Researcher: The target is a universal stress protein from Streptomycetaceae, possibly a single domain of it, and the site spans helices and neighbouring loops. The binder is a 65-residue miniprotein.

Target sequence: MVVVNHVTTGHRRIVVGADGSEHSLAALTYAFDQASLRDAELHAVHAWVHPGPHALVSAAQDAAAKEHRQALDEWLAPLREEHPDVEVVEHVPDEDPVLALARASDRADLLVVGSRGRGGFRGLALGSVSHHMLQFSQCPLAVVRP

Starting binder: PNVAMMFILINYFIEEAEGDEELREKLRKLRDELMREVEGASEEERERIARRFFEKLVELIRQNQ

A model of the two together, with the target as the first chain:
Amino acid sequence: MVVVNHVTTGHRRIVVGADGSEHSLAALTYAFDQASLRDAELHAVHAWVHPGPHALVSAAQDAAAKEHRQALDEWLAPLREEHPDVEVVEHVPDEDPVLALARASDRADLLVVGSRGRGGFRGLALGSVSHHMLQFSQCPLAVVRP
Amino acid sequence: PNVAMMFILINYFIEEAEGDEELREKLRKLRDELMREVEGASEEERERIARRFFEKLVELIRQNQ
């Protein structure tokens, strides 16, 4: 499903949200295909939030960030191999995923998200993030199912 | 994001913070501050204000998770 809610073009940038779920991996596949077709740079965003009421000391935060970057690398690896022509930029912000994707969509031609994420309820047509990006994406949105 | 989107985002997080009255109050104060700053502002000023308040919202949510 593709939802167009803004007309922004000429950035040569596609943004994809990733969380390692089946739906997110389908979104990555679609995003790589689109980046190749459009000759655009692919920005893969894996937003993460440290559990707890406060930001941790910087050493623990650095270790968590490294784990999340490694996870993103693992998800991207087979697709990078399949699409050596696509330039990929990785982002692992310590931010709420809705806010991270809203920010990233500001200077993008397309935002790609999976229809559900890791925590989606069975029976819902959309997970929490994809549902909210219908409203908050600042560029055209593609919602991808496996 | 523009100023209109910022109000919608802040209100969204106020609703998401049900049960956390301290966070809700901080979000309401941020919304009130945004309203005061955009009053009488030019289109160019509103754009800069919106970007600044987006970053304030990001930091507020990060600090309270």

Modeller: Every structure and outcome here is predicted, and none is measured. The binder's first and third helices face the target's hydrophobic Leu99 and Phe136. Nearby on the target are His132, basic Arg103 and an acidic loop, Asp94 to Asp96. Each design is compared with the parent sequence, the best so far.

Researcher: Binder Leu9 rests against target Leu99 and Phe136, and binder Glu55 forms a salt bridge with target Arg103. Characterise the effect of Leu9Tyr with Glu55Tyr.

Modeller: Unfavourable: predicted binding suffers. No reliable placement emerges. Tyrosine may crowd position 9, and at 55 it lacks the charge that complements arginine.

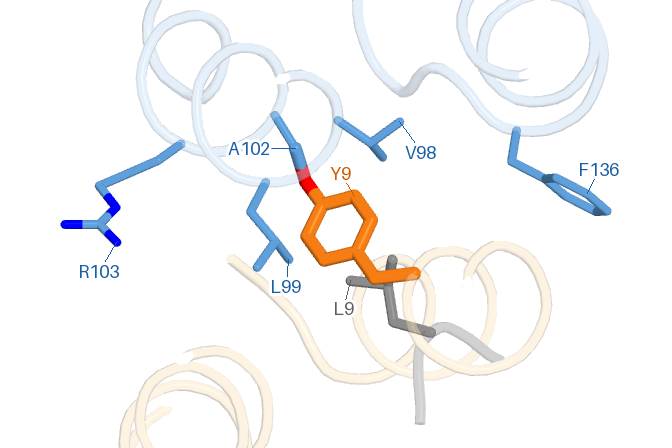
Leu9Tyr beside target Leu99 and Phe136, with the old side chain gray, the new one orange and target residues blue. Each close-up shows one of several predicted models, with close polar atoms joined by dashes; the description keeps to bonds found in a majority of the models.

Researcher: If you tried Leu9Phe and Glu55Asp at those same contacts, what would you anticipate?

Modeller: A predicted decline, with the docking uncertain. These swaps keep hydrophobicity and charge, so shape may matter too: phenylalanine is bulkier than leucine, and aspartate is shorter than glutamate.

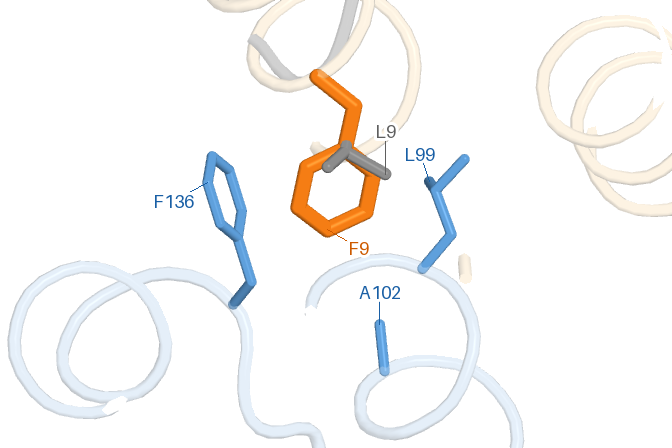
Leu9Phe, laid onto the parent's pose, near target Leu99, Ala102 and Phe136.

Researcher: Binder Phe54 lies against target Leu99 and Arg103, while binder Arg62 grazes target Asp94. Is Phe54Leu with Arg62Ala going to bind worse?

Modeller: Yes, worse in the prediction, and it finds no dependable position. Leucine offers less surface than the ring, and alanine removes a positive charge near the acidic loop. Either could matter.

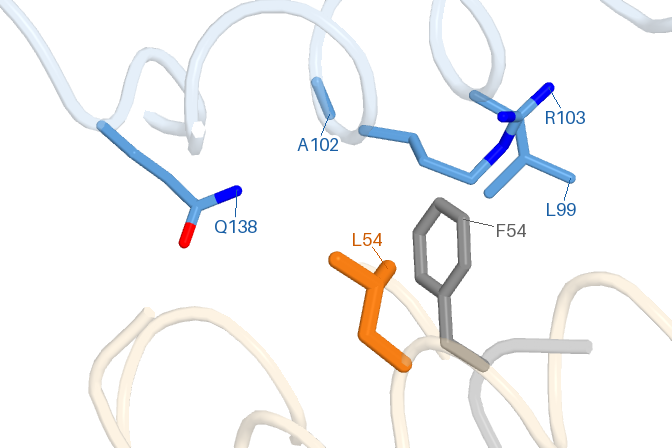
Phe54Leu with target Leu99, Ala102 and Arg103.

Researcher: Back to the binder's hydrophobic contact at Leu9 and salt bridge at Glu55. Where does Leu9Asp with Glu55Arg land relative to the parent sequence?

Modeller: Below it in predicted binding, with no trustworthy arrangement. Burying aspartate against target Leu99 and Phe136 would cost its hydration, and arginine probably repels target Arg103.

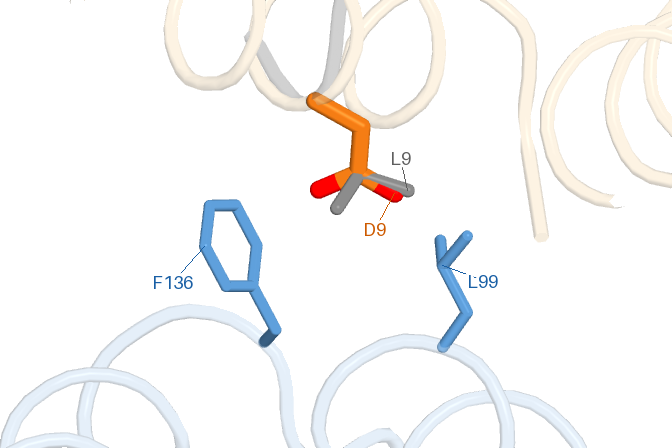
Leu9Asp, laid onto the parent's pose, by target Leu99 and Phe136.

Researcher: Binder Met5 touches target Phe136 and Gln138. Binder Tyr12 hydrogen-bonds to target His132 and leans on it and Phe136. Does Met5Val with Tyr12Val enhance binding?

Modeller: No, it reduces predicted binding and leaves the complex ill defined. Valine is short and a poor helix former, so the first helix may lose reach or stability.

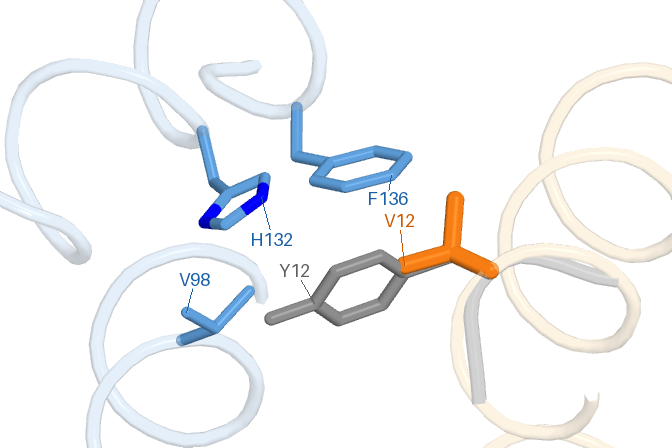
Tyr12Val, laid onto the parent's pose, near target Val98, His132 and Phe136.

Researcher: Binder Phe54 and Glu55 both meet target Arg103, and Phe54 also covers target Leu99. Is Phe54Leu with Glu55Arg expected to keep, gain or lose binding?

Modeller: Likely to lose it, and the pose is doubtful. Smaller hydrophobic cover and like charges facing each other are both plausible causes. Each swap has now appeared with different partners, but never alone.

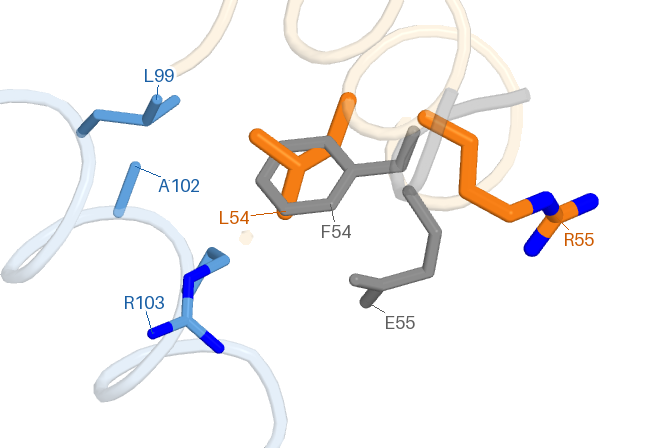
Phe54Leu and Glu55Arg beside target Leu99, Ala102 and Arg103.

Researcher: Binder Ile8 contacts target Phe136, and the binder's terminal Gln65 contacts target Val49. Characterise Ile8Pro with Gln65Arg.

Modeller: Favourable: predicted binding improves, and both swaps enter the parent sequence. Arg65 keeps Val49, adds target His50 and forms a salt bridge with target Asp94. Pro8 only brushes target Gln135 and Phe136. Charge pairing is an appealing explanation, but proline, usually disruptive in a helix, could also be reshaping the interface.

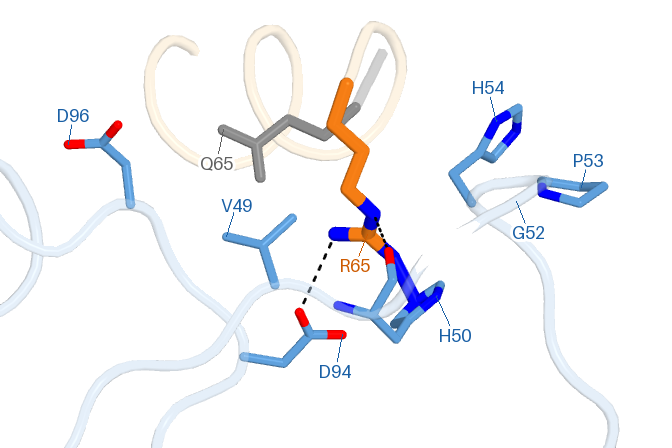
Gln65Arg with target Val49, His50 and Asp94.

Researcher: Binder Leu57 and Val58 both touch target Leu99, and Val58 also meets target Glu95. What would you anticipate from Leu57Ile with Val58Phe?

Modeller: A steep predicted decline, with no settled docking. The fit around Leu99 may be too close for a shifted branch at 57 or a large ring at 58.

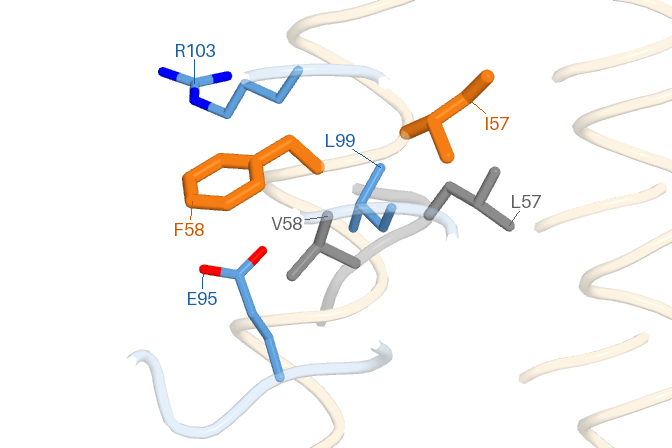
Val58Phe and Leu57Ile near target Glu95, Leu99 and Arg103.

Researcher: Binder Glu55 pairs with target Arg103, and binder Gln63 now makes a backbone hydrogen bond with target His54. Will Glu55Asp with Gln63Met bind worse?

Modeller: Yes, far worse as modelled. Neither new residue keeps a lasting contact. Binder Leu9 also loses target Leu99, Val58 loses target Glu95, and Arg62 loses a hydrogen bond to target Asp94's backbone. Aspartate may be too short to anchor the helix, though methionine could contribute.

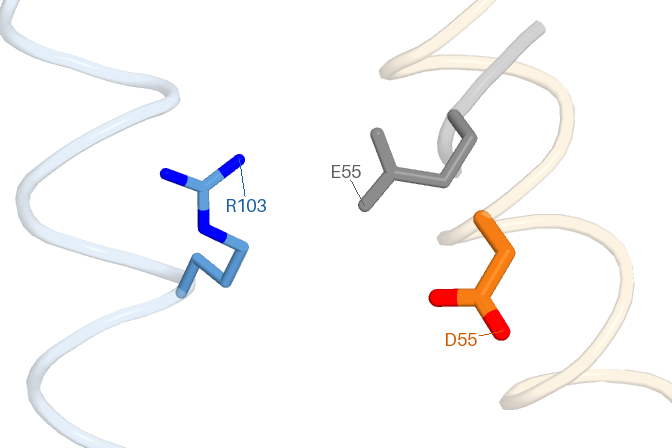
Glu55Asp and target Arg103.

Researcher: Starting from that same salt bridge and backbone bond, where does Glu55Gln with Gln63His land?

Modeller: Far below the parent sequence in the prediction, and its placement is unreliable. Glutamine keeps glutamate's length but drops its charge. Taken with aspartate, that suggests position 55 needs both, although position 63 changes in each case.

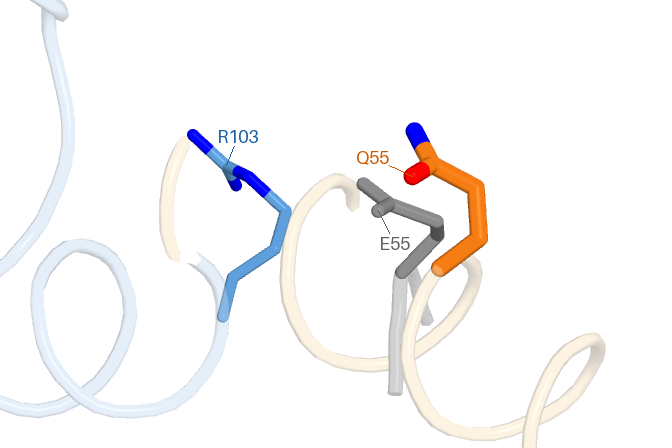
Glu55Gln and target Arg103.

Researcher: Binder Leu9 sits against target Leu99 and Phe136, and binder Ile61 against Leu99. Does Leu9Tyr with Ile61Phe enhance binding?

Modeller: No, it sharply reduces predicted binding, and no clear binding mode appears. Aromatic rings may overfill space that suits the smaller aliphatic side chains.

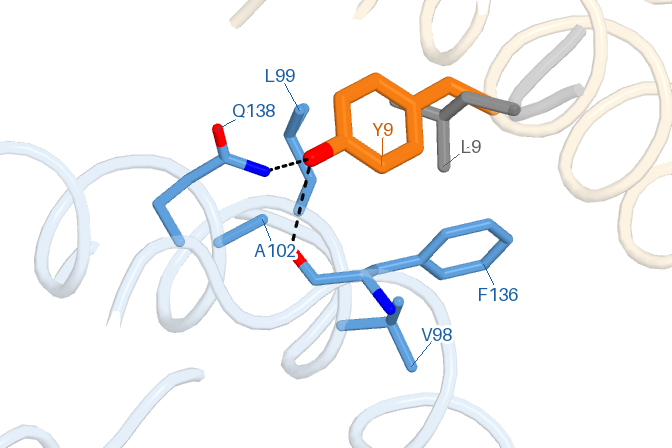
Leu9Tyr among target Val98, Leu99, Ala102 and Phe136.

Researcher: In the current parent sequence, Tyr12 touches target Val98, His132 and Phe136, and Gln63 has its backbone bond with target His54. Should Tyr12Leu with Gln63Ala keep, gain or lose binding?

Modeller: It is predicted to gain, and both swaps carry forward. Leu12 touches only His132, and Ala63 makes no persistent contact. Elsewhere, binder Pro8 settles against target Phe136, and binder Arg51 forms a salt bridge with target Asp106. A smaller residue at 12 may let the helices seat better. The His54 bond appears dispensable.

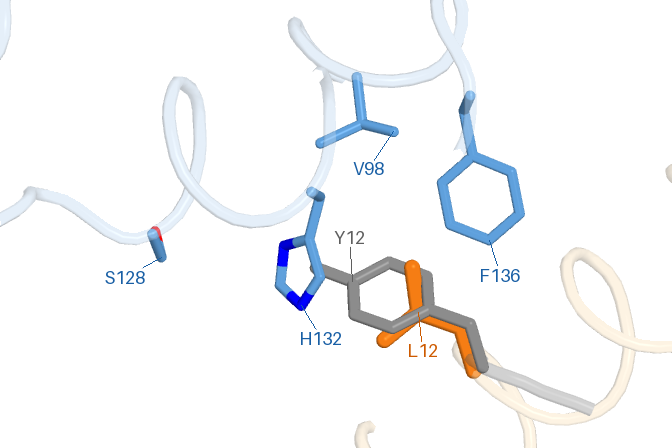
Tyr12Leu near target Val98, His132 and Phe136.

Researcher: Binder Arg62 now hydrogen-bonds to target Asp94's backbone and forms a salt bridge with target Glu95. Binder Ala63 has no regular partner. Characterise Arg62Glu with Ala63Ile.

Modeller: Strongly unfavourable: predicted binding suffers badly, and the pose cannot be trusted. Glutamate would face an already acidic loop, so repulsion is plausible, though isoleucine's role is unresolved.

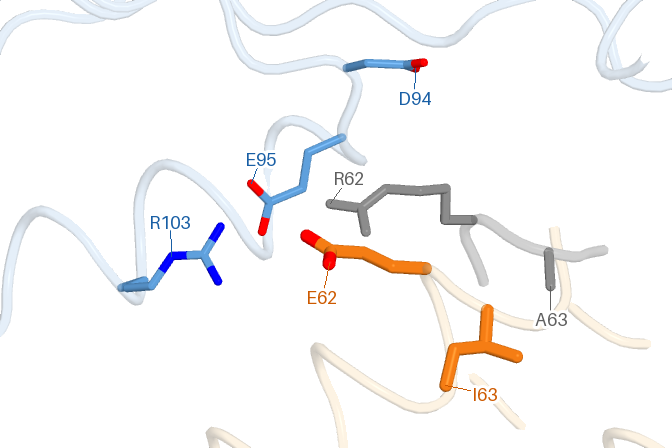
Arg62Glu and Ala63Ile with target Asp94, Glu95 and Arg103.

Researcher: Neither Phe7 nor Glu16 of the binder consistently touches the target. What would you anticipate from Phe7Leu with Glu16Arg?

Modeller: A predicted improvement, and the pair joins the parent sequence. Arg16 forms a salt bridge with target Asp96, while Leu7 stays out of the interface. Turning a negative charge positive beside the acidic loop probably helps, but the swaps are not separated.

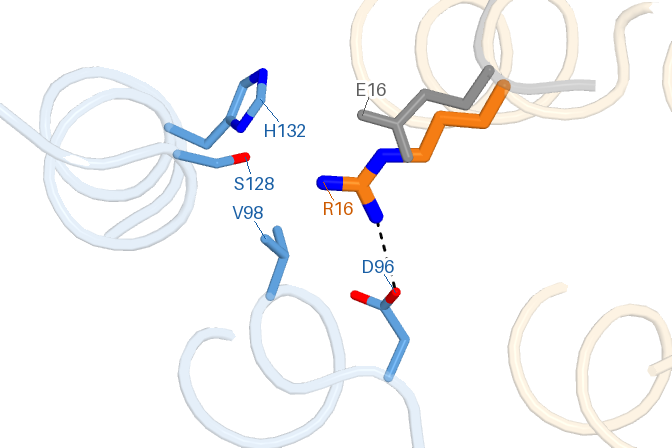
Glu16Arg near target Asp96, Val98 and His132.

Researcher: Binder Leu12 touches target His132, while Leu34, in the binder's second helix, has no stable target contact. Is Leu12Tyr with Leu34Phe going to bind worse?

Modeller: Yes, much worse by prediction. Tyr12 reaches target Val98, His132 and Phe136, and Phe34 gains no partner. However, binder Leu9 and Leu57 lose target Leu99, and binder Glu55 loses target Arg103. The ring may win local contact while displacing the rest of the interface.

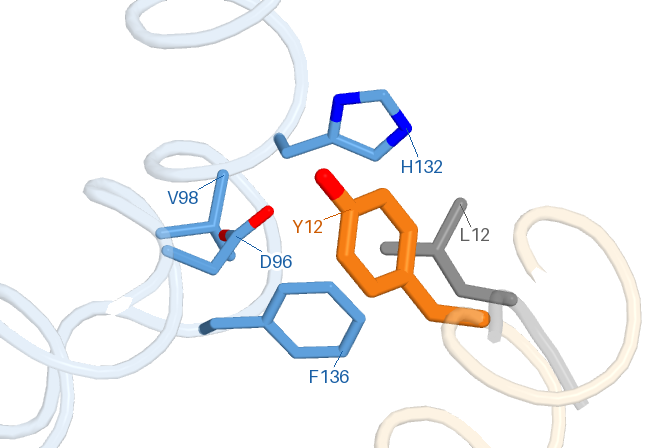
Leu12Tyr beside target Val98, His132 and Phe136.

Researcher: Binder Phe13 lies against target Asp96 and Leu99, and binder Val58 against target Glu95 and Leu99. Where does Phe13His with Val58Asn land?

Modeller: Far below the parent sequence in computed binding. Asn58 keeps both neighbours and adds a hydrogen bond to Glu95, but His13 retains only Asp96. Binder Ile61 also loses Leu99, and binder Phe54 loses target Ala102. The new bond probably cannot repay the lost hydrophobic enclosure of Leu99.

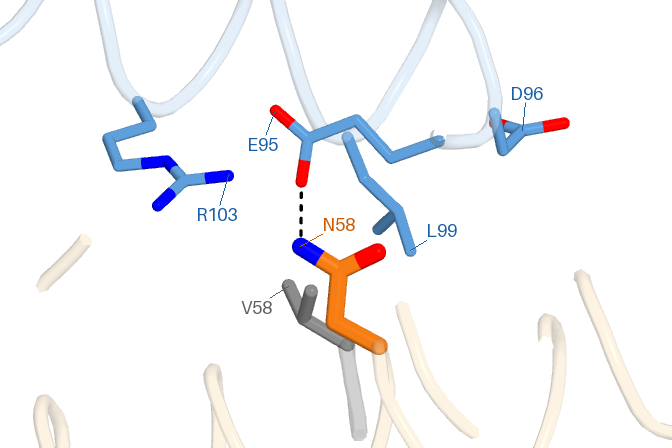
Val58Asn with target Glu95, Asp96 and Leu99.

Researcher: Binder Asn2 has no consistent target partner, and binder Ile61 touches target Leu99. Does Asn2Arg with Ile61Val enhance binding?

Modeller: No, predicted binding is essentially unaltered, so the parent sequence stays. Arg2 lies against target His6 and hydrogen-bonds to it, while Val61 still reaches Leu99. Both swaps may be tolerated, or a gain may offset a loss.

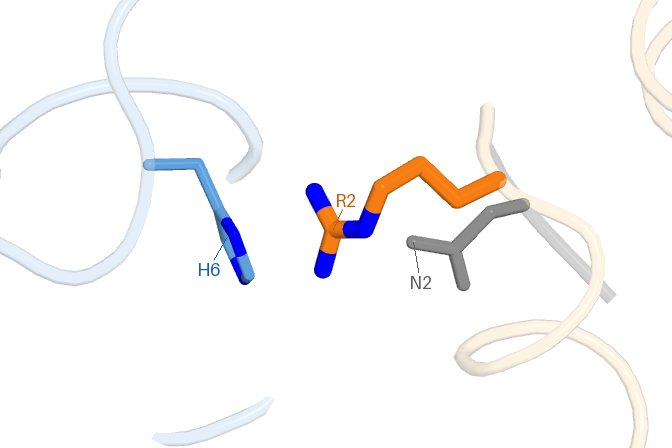
Asn2Arg and target His6.

Researcher: With binder Asn2 unengaged and Leu12 on target His132, is Asn2Arg with Leu12Tyr expected to keep, gain or lose binding?

Modeller: Likely to lose a great deal. Arg2 holds no contact here. Tyr12 again meets target Val98, His132 and Phe136, and binder Pro8 gains target Gln135. But binder Leu9 and Leu57 again lose Leu99, and Glu55 loses Arg103. The same losses with a different companion swap point to tyrosine, though only in this background, since the starting binder holds those contacts with Tyr12.

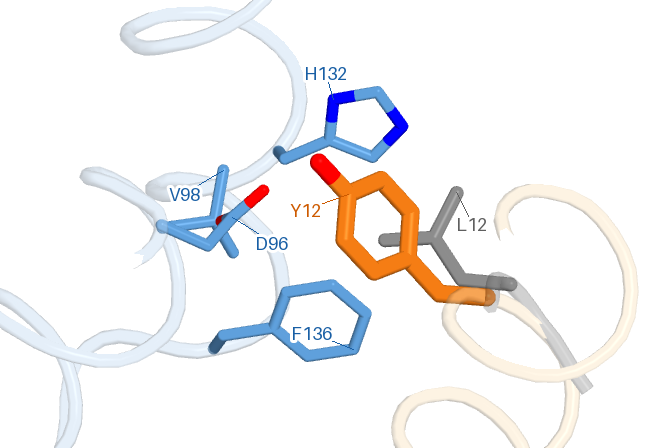
Leu12Tyr near target Asp96, Val98, His132 and Phe136.

Researcher: Which design is best overall?

Modeller: The one carrying Phe7Leu, Ile8Pro, Tyr12Leu, Glu16Arg, Gln63Ala and Gln65Arg. It is predicted to bind far better than the start, with a confidently modelled interface.

Final binder: PNVAMMLPLINLFIERAEGDEELREKLRKLRDELMREVEGASEEERERIARRFFEKLVELIRANR

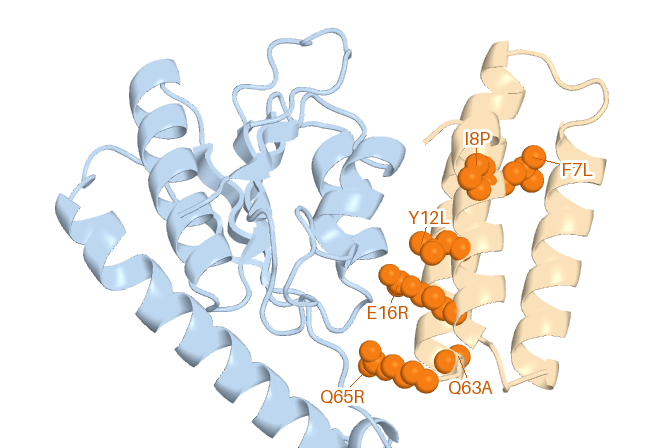
The final complex, with the target pale blue, the binder pale orange and side chains that differ from the start as orange spheres.

Researcher: What does this target want from a binder?

Modeller: The predictions favour a close hydrophobic fit around target Leu99, supplied by binder Leu9, Phe13, Phe54, Leu57, Val58 and Ile61, with valine apparently tolerated at 61. Binder Met5, Pro8 and Leu9 cover target Phe136, and leucine is preferred to tyrosine at 12, beside target His132.

Around that core, they favour complementary charges: binder Arg16 and Arg65 for target Asp96 and Asp94, Arg51 for target Asp106, and the long, acidic Glu55 for target Arg103.

They argue against extra aromatic bulk or polar replacements around Leu99, shortening or neutralising Glu55, and negative charge facing the acidic loop. Because the swaps come in pairs, these preferences for individual positions remain inferences.